Fitting an antibody to a bacterial carrier domain

The site posed a problem of mixed chemistry. Its helices displayed leucine, valine and methionine side chains, which favor nonpolar company, beside a charged glutamate and a loop with polar backbone groups. An antibody Fv had to cover the greasy surface without stranding polar atoms away from water.

The target was a carrier domain-containing protein from Bacillaceae, possibly just one domain of it. All structures here were models, and all effects on binding were computed from them rather than measured.

Target sequence: MTFDQFRQLIADISHAPIEAIQEHSSFRDDIGIDSLQMVNLLVAVAEKTGVSLGNLTDSDDYVSPGNLYYALFGGN

Starting design: VH: QVQLVQSGAEVAKPGTSVKLSCKASGYTETLVFMQWVKQRPGQGLEWIGTINPAIDYIGYAQKFQGKATLTADKSSKTVYMHLSSLASEDSAVYYCARTPLVPSQGREYWGQGTSVTVSS VL: DIVMTQSHLSMSTSLGDPVSITCKASQDISNKLAWYQQKPGQSPRRLIYSASNRAIGVPDRFTGSGAGTDFTFTISSVQAEDLAVYYCQQYYSNIITFGGGTKLEIK

In silico complex, binder last:
Amino acid sequence: MTFDQFRQLIADISHAPIEAIQEHSSFRDDIGIDSLQMVNLLVAVAEKTGVSLGNLTDSDDYVSPGNLYYALFGGN
Amino acid sequence: QVQLVQSGAEVAKPGTSVKLSCKASGYTETLVFMQWVKQRPGQGLEWIGTINPAIDYIGYAQKFQGKATLTADKSSKTVYMHLSSLASEDSAVYYCARTPLVPSQGREYWGQGTSVTVSS
Amino acid sequence: DIVMTQSHLSMSTSLGDPVSITCKASQDISNKLAWYQQKPGQSPRRLIYSASNRAIGVPDRFTGSGAGTDFTFTISSVQAEDLAVYYCQQYYSNIITFGGGTKLEIK
Repeated sequence: MTFDQFRQLIADISHAPIEAIQEHSSFRDDIGIDSLQMVNLLVAVAEKTGVSLGNLTDSDDYVSPGNLYYALFGGN
Repeated sequence: QVQLVQSGAEVAKPGTSVKLSCKASGYTETLVFMQWVKQRPGQGLEWIGTINPAIDYIGYAQKFQGKATLTADKSSKTVYMHLSSLASEDSAVYYCARTPLVPSQGREYWGQGTSVTVSS
Repeated sequence: DIVMTQSHLSMSTSLGDPVSITCKASQDISNKLAWYQQKPGQSPRRLIYSASNRAIGVPDRFTGSGAGTDFTFTISSVQAEDLAVYYCQQYYSNIITFGGGTKLEIK
């Protein structure tokens, strides 16, 4: 999954405009994702890509699309 | 191995409250989804709610909103359930369970259950 | 809430015979269905997730099938240790619900 594909998935779940969904955007303050939408996002990414969610242990992983994408896919 | 250890049996009077605990132990250090399930004697399973402390997620069944309150202590890997305004229908065994967000990515673990008896 | 209906409260079978337990959802839940086993005096154990996938360490005699609203759990050759109540559970919604349970008795 590319970062642009990830941004589109965030837009689909959050209903935020794609322009608000940038690497350093705040999930809470800029995009407006709540905890249920975060659950739905994480499930969708894991189901579409098979990526392990087991390493998401840092609260900073959930701050921005860049942080989350790197935590999920940064080892590739 | 991961174990879920629940607090001991409770006997309480109607109108009081109890706080149950569920502590995860073993080498799996992250709390994911921790669920609570009620089972009255001779009855089926009822889902109460779920907490995921990593993302500050809490969800309740409508029947248990206002009855049950879920909290967590990440440092001790413990989740709590507070049951308020106890009545005879709250007498049950209460289970906690640890569920991976995606079922294919791990095992589901259950605690041993905590018996709550509400008697006048 | 999504209502999960198990039409049989109990079923009897003989050792070595197949048995099937059914579960119906009040709406389309895709494949977001699990089957649980609860033996007398024990905590529940998840046997099947995603309608048809066995959980880790579950014997291959336990299978699940179905999608949408109609689901079936099958034990291909019943063993003595299979005496339990079996529950279906949907996790399609963030509000999770269980079926009422089907008690398997072995004669």

Numbering runs sequentially along each chain, and binder residues are marked VH or VL. The starting design served as the first lead.

The first trial was VL Asn94Val, where the asparagine lay against target Leu36. Predicted binding was reduced. Valine touched the same leucine, so the contacts did not explain the loss.

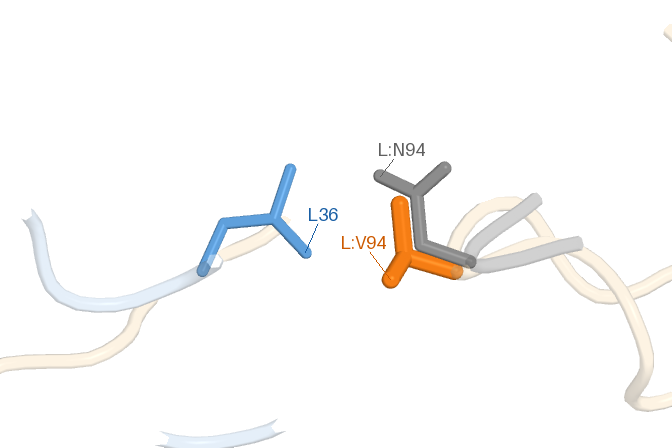
VL Asn94Val near target Leu36, with the old side chain gray, the new one orange and target residues blue. Only one of the repeated predictions is pictured each time, with dashes for its possible hydrogen bonds; some don't hold up in repeat predictions, and the text doesn't count them.

The second trial combined VH Phe33Tyr and VL Lys32Val. The phenylalanine rested on target Val39, and the lysine formed a salt bridge with target Glu47. Computed binding went down sharply, and the complex could not be modelled reliably. Burying a hydroxyl or losing the charge pair might have been responsible, but the trial could not separate them.

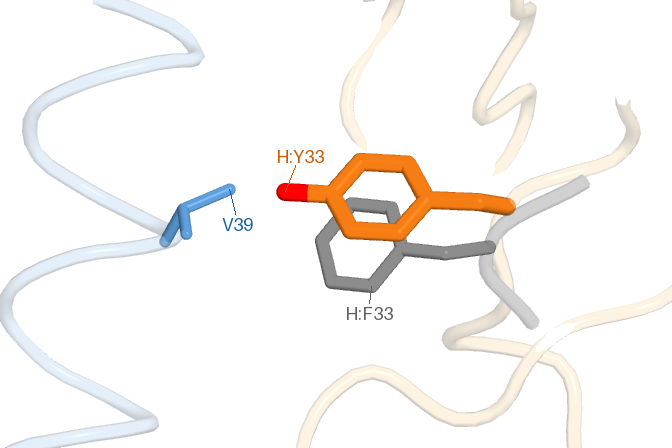
VH Phe33Tyr near target Val39.

VH Leu101Arg changed a CDR-H3 residue nestled among target Val39, Leu42, Val43 and Leu53. The swap was computed to be strongly unfavorable. No dependable binding geometry emerged, probably because this nonpolar patch offered nothing to offset a buried charge.

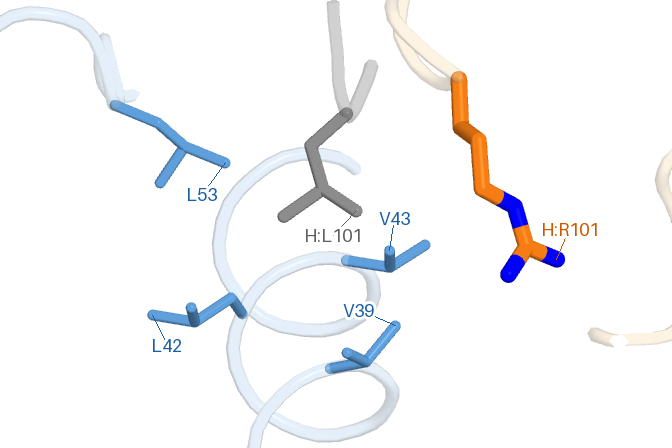
VH Leu101Arg laid onto the earlier design's pose, with target Val39, Leu42, Val43 and Leu53.

VH Leu101Asn put a neutral amide of roughly leucine's size at the same patch. Predicted binding was greatly reduced, and the antibody's placement was uncertain. Polarity even without charge seemed costly here.

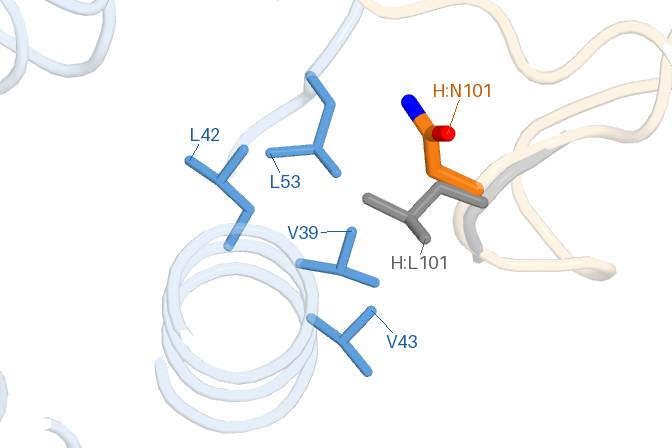
VH Leu101Asn with target Val39, Leu42, Val43 and Leu53.

Next came VH Gln105Ser. The glutamine hydrogen-bonded to the backbone of target Val51 and Leu53 and leaned against Ser52. Computed binding went down. Serine only grazed those residues and Ala46, and was probably too short to make the bonds. New contacts from VH Val102 to target Val43, Ala46 and Glu47 did not compensate.

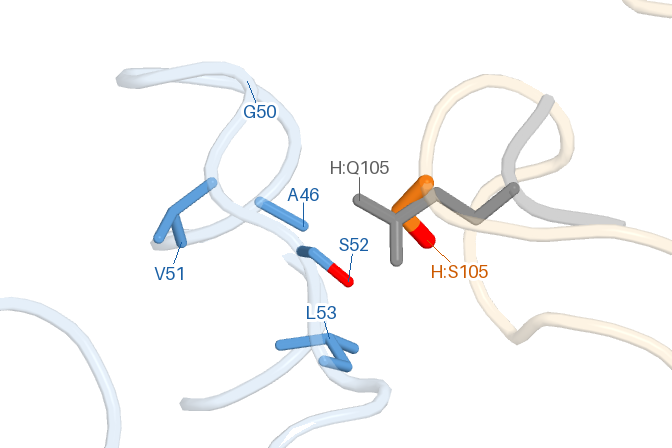
VH Gln105Ser with target Ala46, Gly50, Val51, Ser52 and Leu53.

VH Ile55Leu, in CDR-H2, reshaped a side chain touching target Met38 and Tyr62. Predicted binding was improved, and this became the current lead. Leucine kept both partners and also reached target Val39 and Leu42, perhaps because branching farther from the backbone suited the surface. Elsewhere, VH Val102 gained target Val43, while VH Thr30 lost target Thr57 and VH Tyr57 lost target Val39.

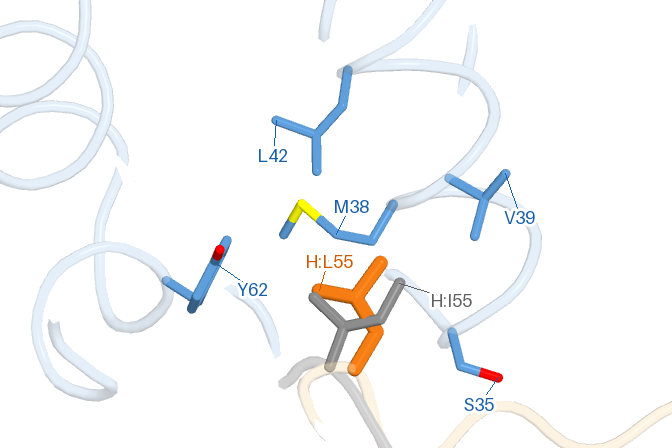
VH Ile55Leu with target Ser35, Met38, Val39, Leu42 and Tyr62.

VH Leu55Gly removed the side chain covering target Met38, Val39, Leu42 and Tyr62. Computed binding fell steeply, and no trustworthy arrangement was found. The likely cause was lost nonpolar packing, possibly compounded by a more flexible loop.

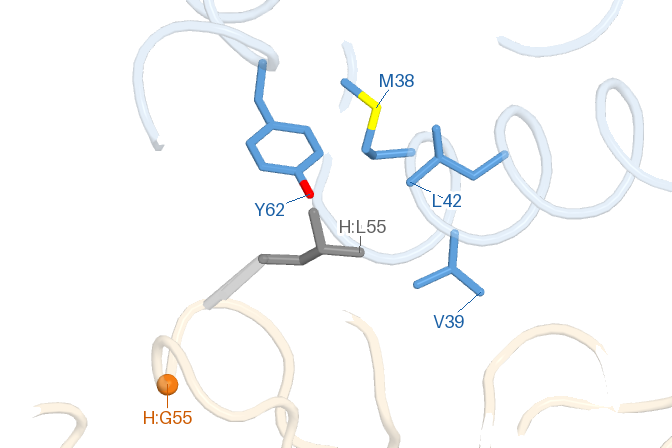
VH Leu55Gly laid onto the earlier design's pose, with target Met38, Val39, Leu42 and Tyr62.

VH Thr30Ser trimmed a CDR-H1 residue that by now only brushed target Leu56. Predicted binding was essentially unchanged, and the current lead stayed. Serine made no consistent contact, while VH Tyr57 regained target Val39. The threonine's methyl group apparently mattered little.

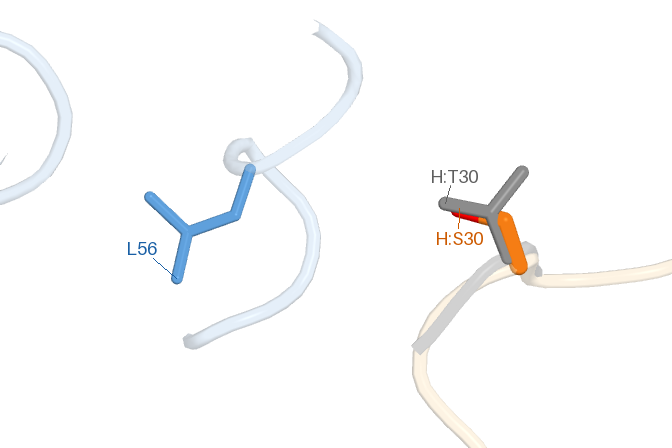
VH Thr30Ser near target Leu56.

VH Gln105Thr replaced the glutamine bonded to the backbone of target Val51 and Leu53. It was computed to be highly unfavorable. Threonine sat against target Ala46 without those bonds, probably lacking the reach. VH Leu55 also lost target Val39 and Leu42, although VH Tyr57 gained Val39 and VH Val102 gained Ala46 and Glu47.

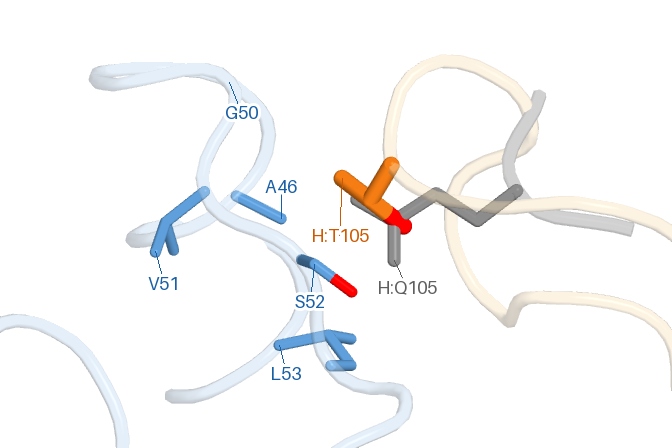
VH Gln105Thr with target Ala46, Gly50, Val51, Ser52 and Leu53.

VH Leu101Phe enlarged a residue that, in the current lead, contacted target Leu42 and Leu53. Predicted binding was much reduced. Phenylalanine kept both and added target Val39 and Val43, and VH Thr30 and Tyr57 recovered their earlier contacts, though VH Gln105 lost target Ser52. The wider contact did not explain the drop; perhaps the rigid ring fitted poorly where leucine fitted well.

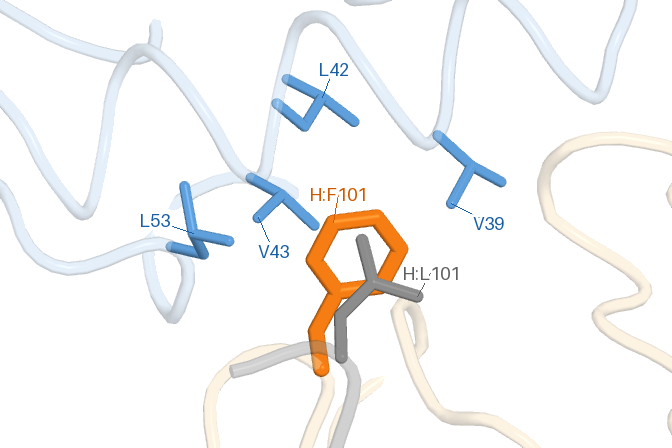
VH Leu101Phe with target Val39, Leu42, Val43 and Leu53.

VH Leu55Arg exchanged the leucine lying on target Met38, Val39, Leu42 and Tyr62 for a long cation. Computed binding went far down, leaving the docking uncertain. A guanidinium group was presumably expensive to strip of water on this largely nonpolar surface.

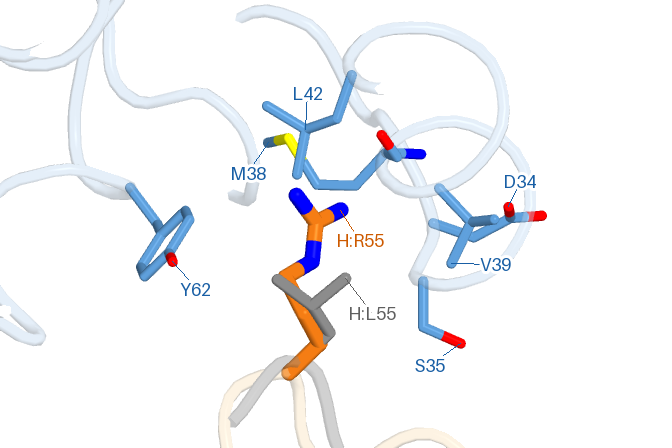
VH Leu55Arg laid onto the earlier design's pose, with target Asp34, Ser35, Met38, Val39, Leu42 and Tyr62.

The twelfth trial paired VH Arg107Glu in CDR-H3 with VL Asn53Ser in CDR-L2. Neither original residue touched the target consistently. The pair was computed to be favorable, and both swaps entered the current lead. The new residues also stayed clear of the target, though VH Tyr57 regained target Val39. An indirect effect on loop shape was possible, but the contacts gave no clear reason, and neither swap could be credited alone.

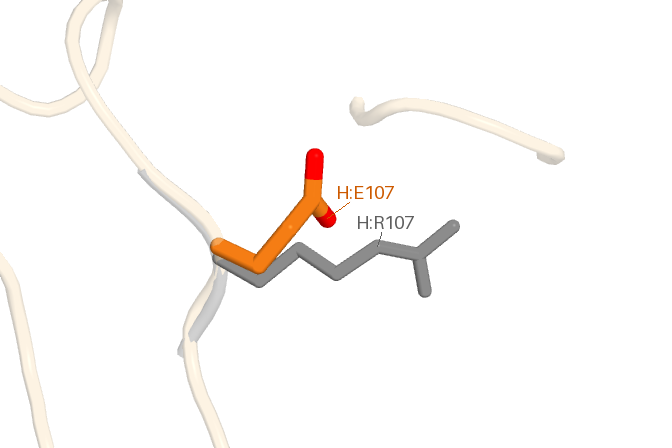
VH Arg107Glu, with no target residue close enough to be drawn.

VH Leu101Asp introduced a carboxylate where leucine met target Leu42 and Leu53. Predicted binding was severely reduced, with no reliable model of the complex. As with arginine and asparagine, burying a polar group was the likely penalty.

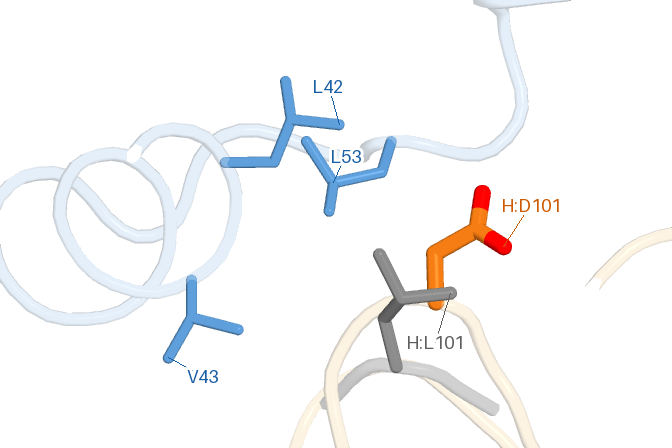
VH Leu101Asp with target Leu42, Val43 and Leu53.

VH Asn52Leu altered a CDR-H2 residue with no lasting hold on the target. Computed binding went up, and the swap joined the current lead. The leucine made only glancing contact with target Val39, while VH Leu55 lost Val39 and Leu42. Replacing an amide beside the greasy helix may have helped, but the contacts alone did not account for the gain.

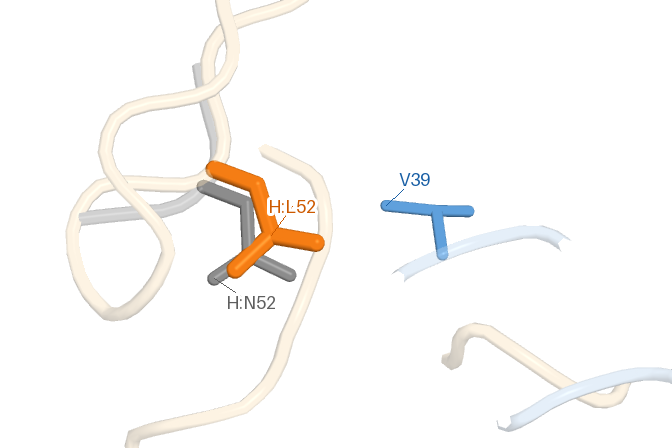
VH Asn52Leu near target Val39.

VH Gln105Phe put a ring in place of the amide that bonded to the backbone of target Val51 and Leu53. The swap was computed to be unfavorable. Phenylalanine lay against target Ala46, Val51 and Leu53, while VH Leu31, Leu55 and Leu101 gained target Leu53, Val39 and Val43, respectively. The added packing apparently could not replace the hydrogen bonds, which serine and threonine had also lacked.

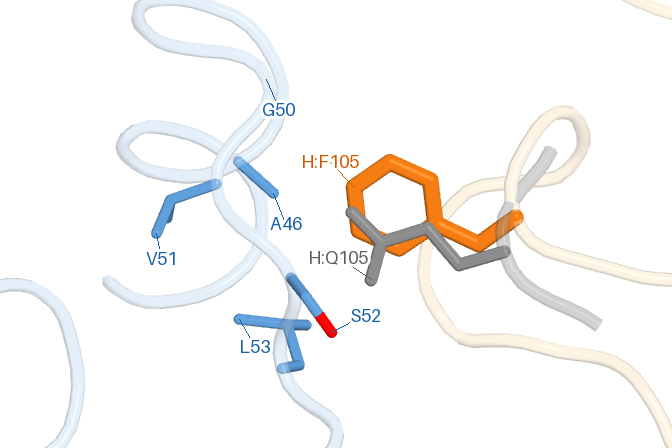
VH Gln105Phe with target Ala46, Gly50, Val51, Ser52 and Leu53.

VH Leu55Arg was then tried in the updated lead, where the leucine touched target Met38 and Tyr62. Predicted binding was greatly reduced. This time the arginine could be placed, but it kept only Tyr62, again suggesting that a charged side chain suited this surface poorly.

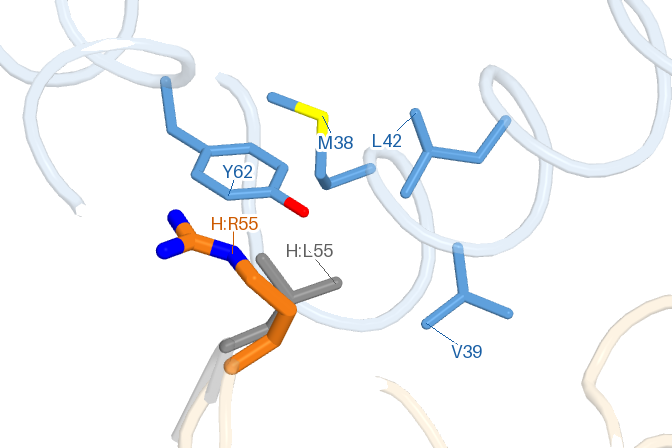
VH Leu55Arg with target Met38, Val39, Leu42 and Tyr62.

VL Asn94Met lengthened the CDR-L3 residue resting on target Leu36. Computed binding held about level, so the current lead was retained. Methionine touched both Leu36 and Val39. Taken with the valine result, this suggested that nonpolar character alone earned nothing here.

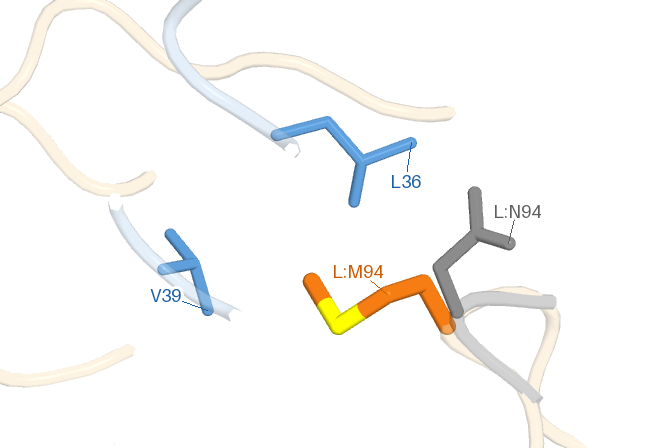
VL Asn94Met with target Leu36 and Val39.

The best design overall came from the fourteenth trial and carried VH Asn52Leu, Ile55Leu and Arg107Glu with VL Asn53Ser. Its predicted binding was greatly improved over the start, and its interface was modelled with confidence.

Final design: VH: QVQLVQSGAEVAKPGTSVKLSCKASGYTETLVFMQWVKQRPGQGLEWIGTILPALDYIGYAQKFQGKATLTADKSSKTVYMHLSSLASEDSAVYYCARTPLVPSQGEEYWGQGTSVTVSS VL: DIVMTQSHLSMSTSLGDPVSITCKASQDISNKLAWYQQKPGQSPRRLIYSASSRAIGVPDRFTGSGAGTDFTFTISSVQAEDLAVYYCQQYYSNIITFGGGTKLEIK

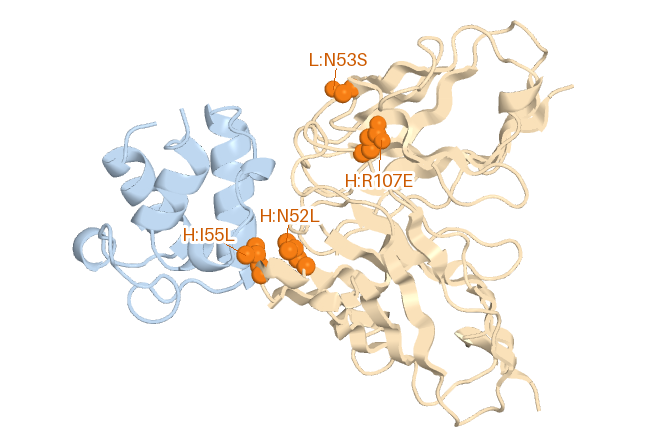
The whole final complex, with the target pale blue, the binder pale orange and side chains that differ from the start as orange spheres.

The predictions favored a well-fitted nonpolar core with a polar anchor beside it. VH 101 called for leucine against target Leu42 and Leu53, and VH 55 for leucine against target Met38 and Tyr62. VH 105 called for glutamine, whose amide could reach the backbone of target Val51 and Leu53. Leucine was also preferred to asparagine at VH 52, and VH Glu107 with VL Ser53 was favored as a pair.

Around this core, VH Phe33 covered target Val39 and VL Lys32 paired with target Glu47, though they were only tested together. VL Asn94 rested on target Leu36, where methionine did about as well and valine did worse. VH Leu31 against target Leu42 and Leu56, VH Tyr57 against target Ser35 and Leu36, and VH Val102 against target Val43 completed the interface but were never varied.

The predictions argued against charged, polar or bulky aromatic side chains at VH 101, glycine or arginine at VH 55, and giving up the backbone hydrogen bonds at VH 105. Touching more of the target was not, by itself, enough to improve computed binding.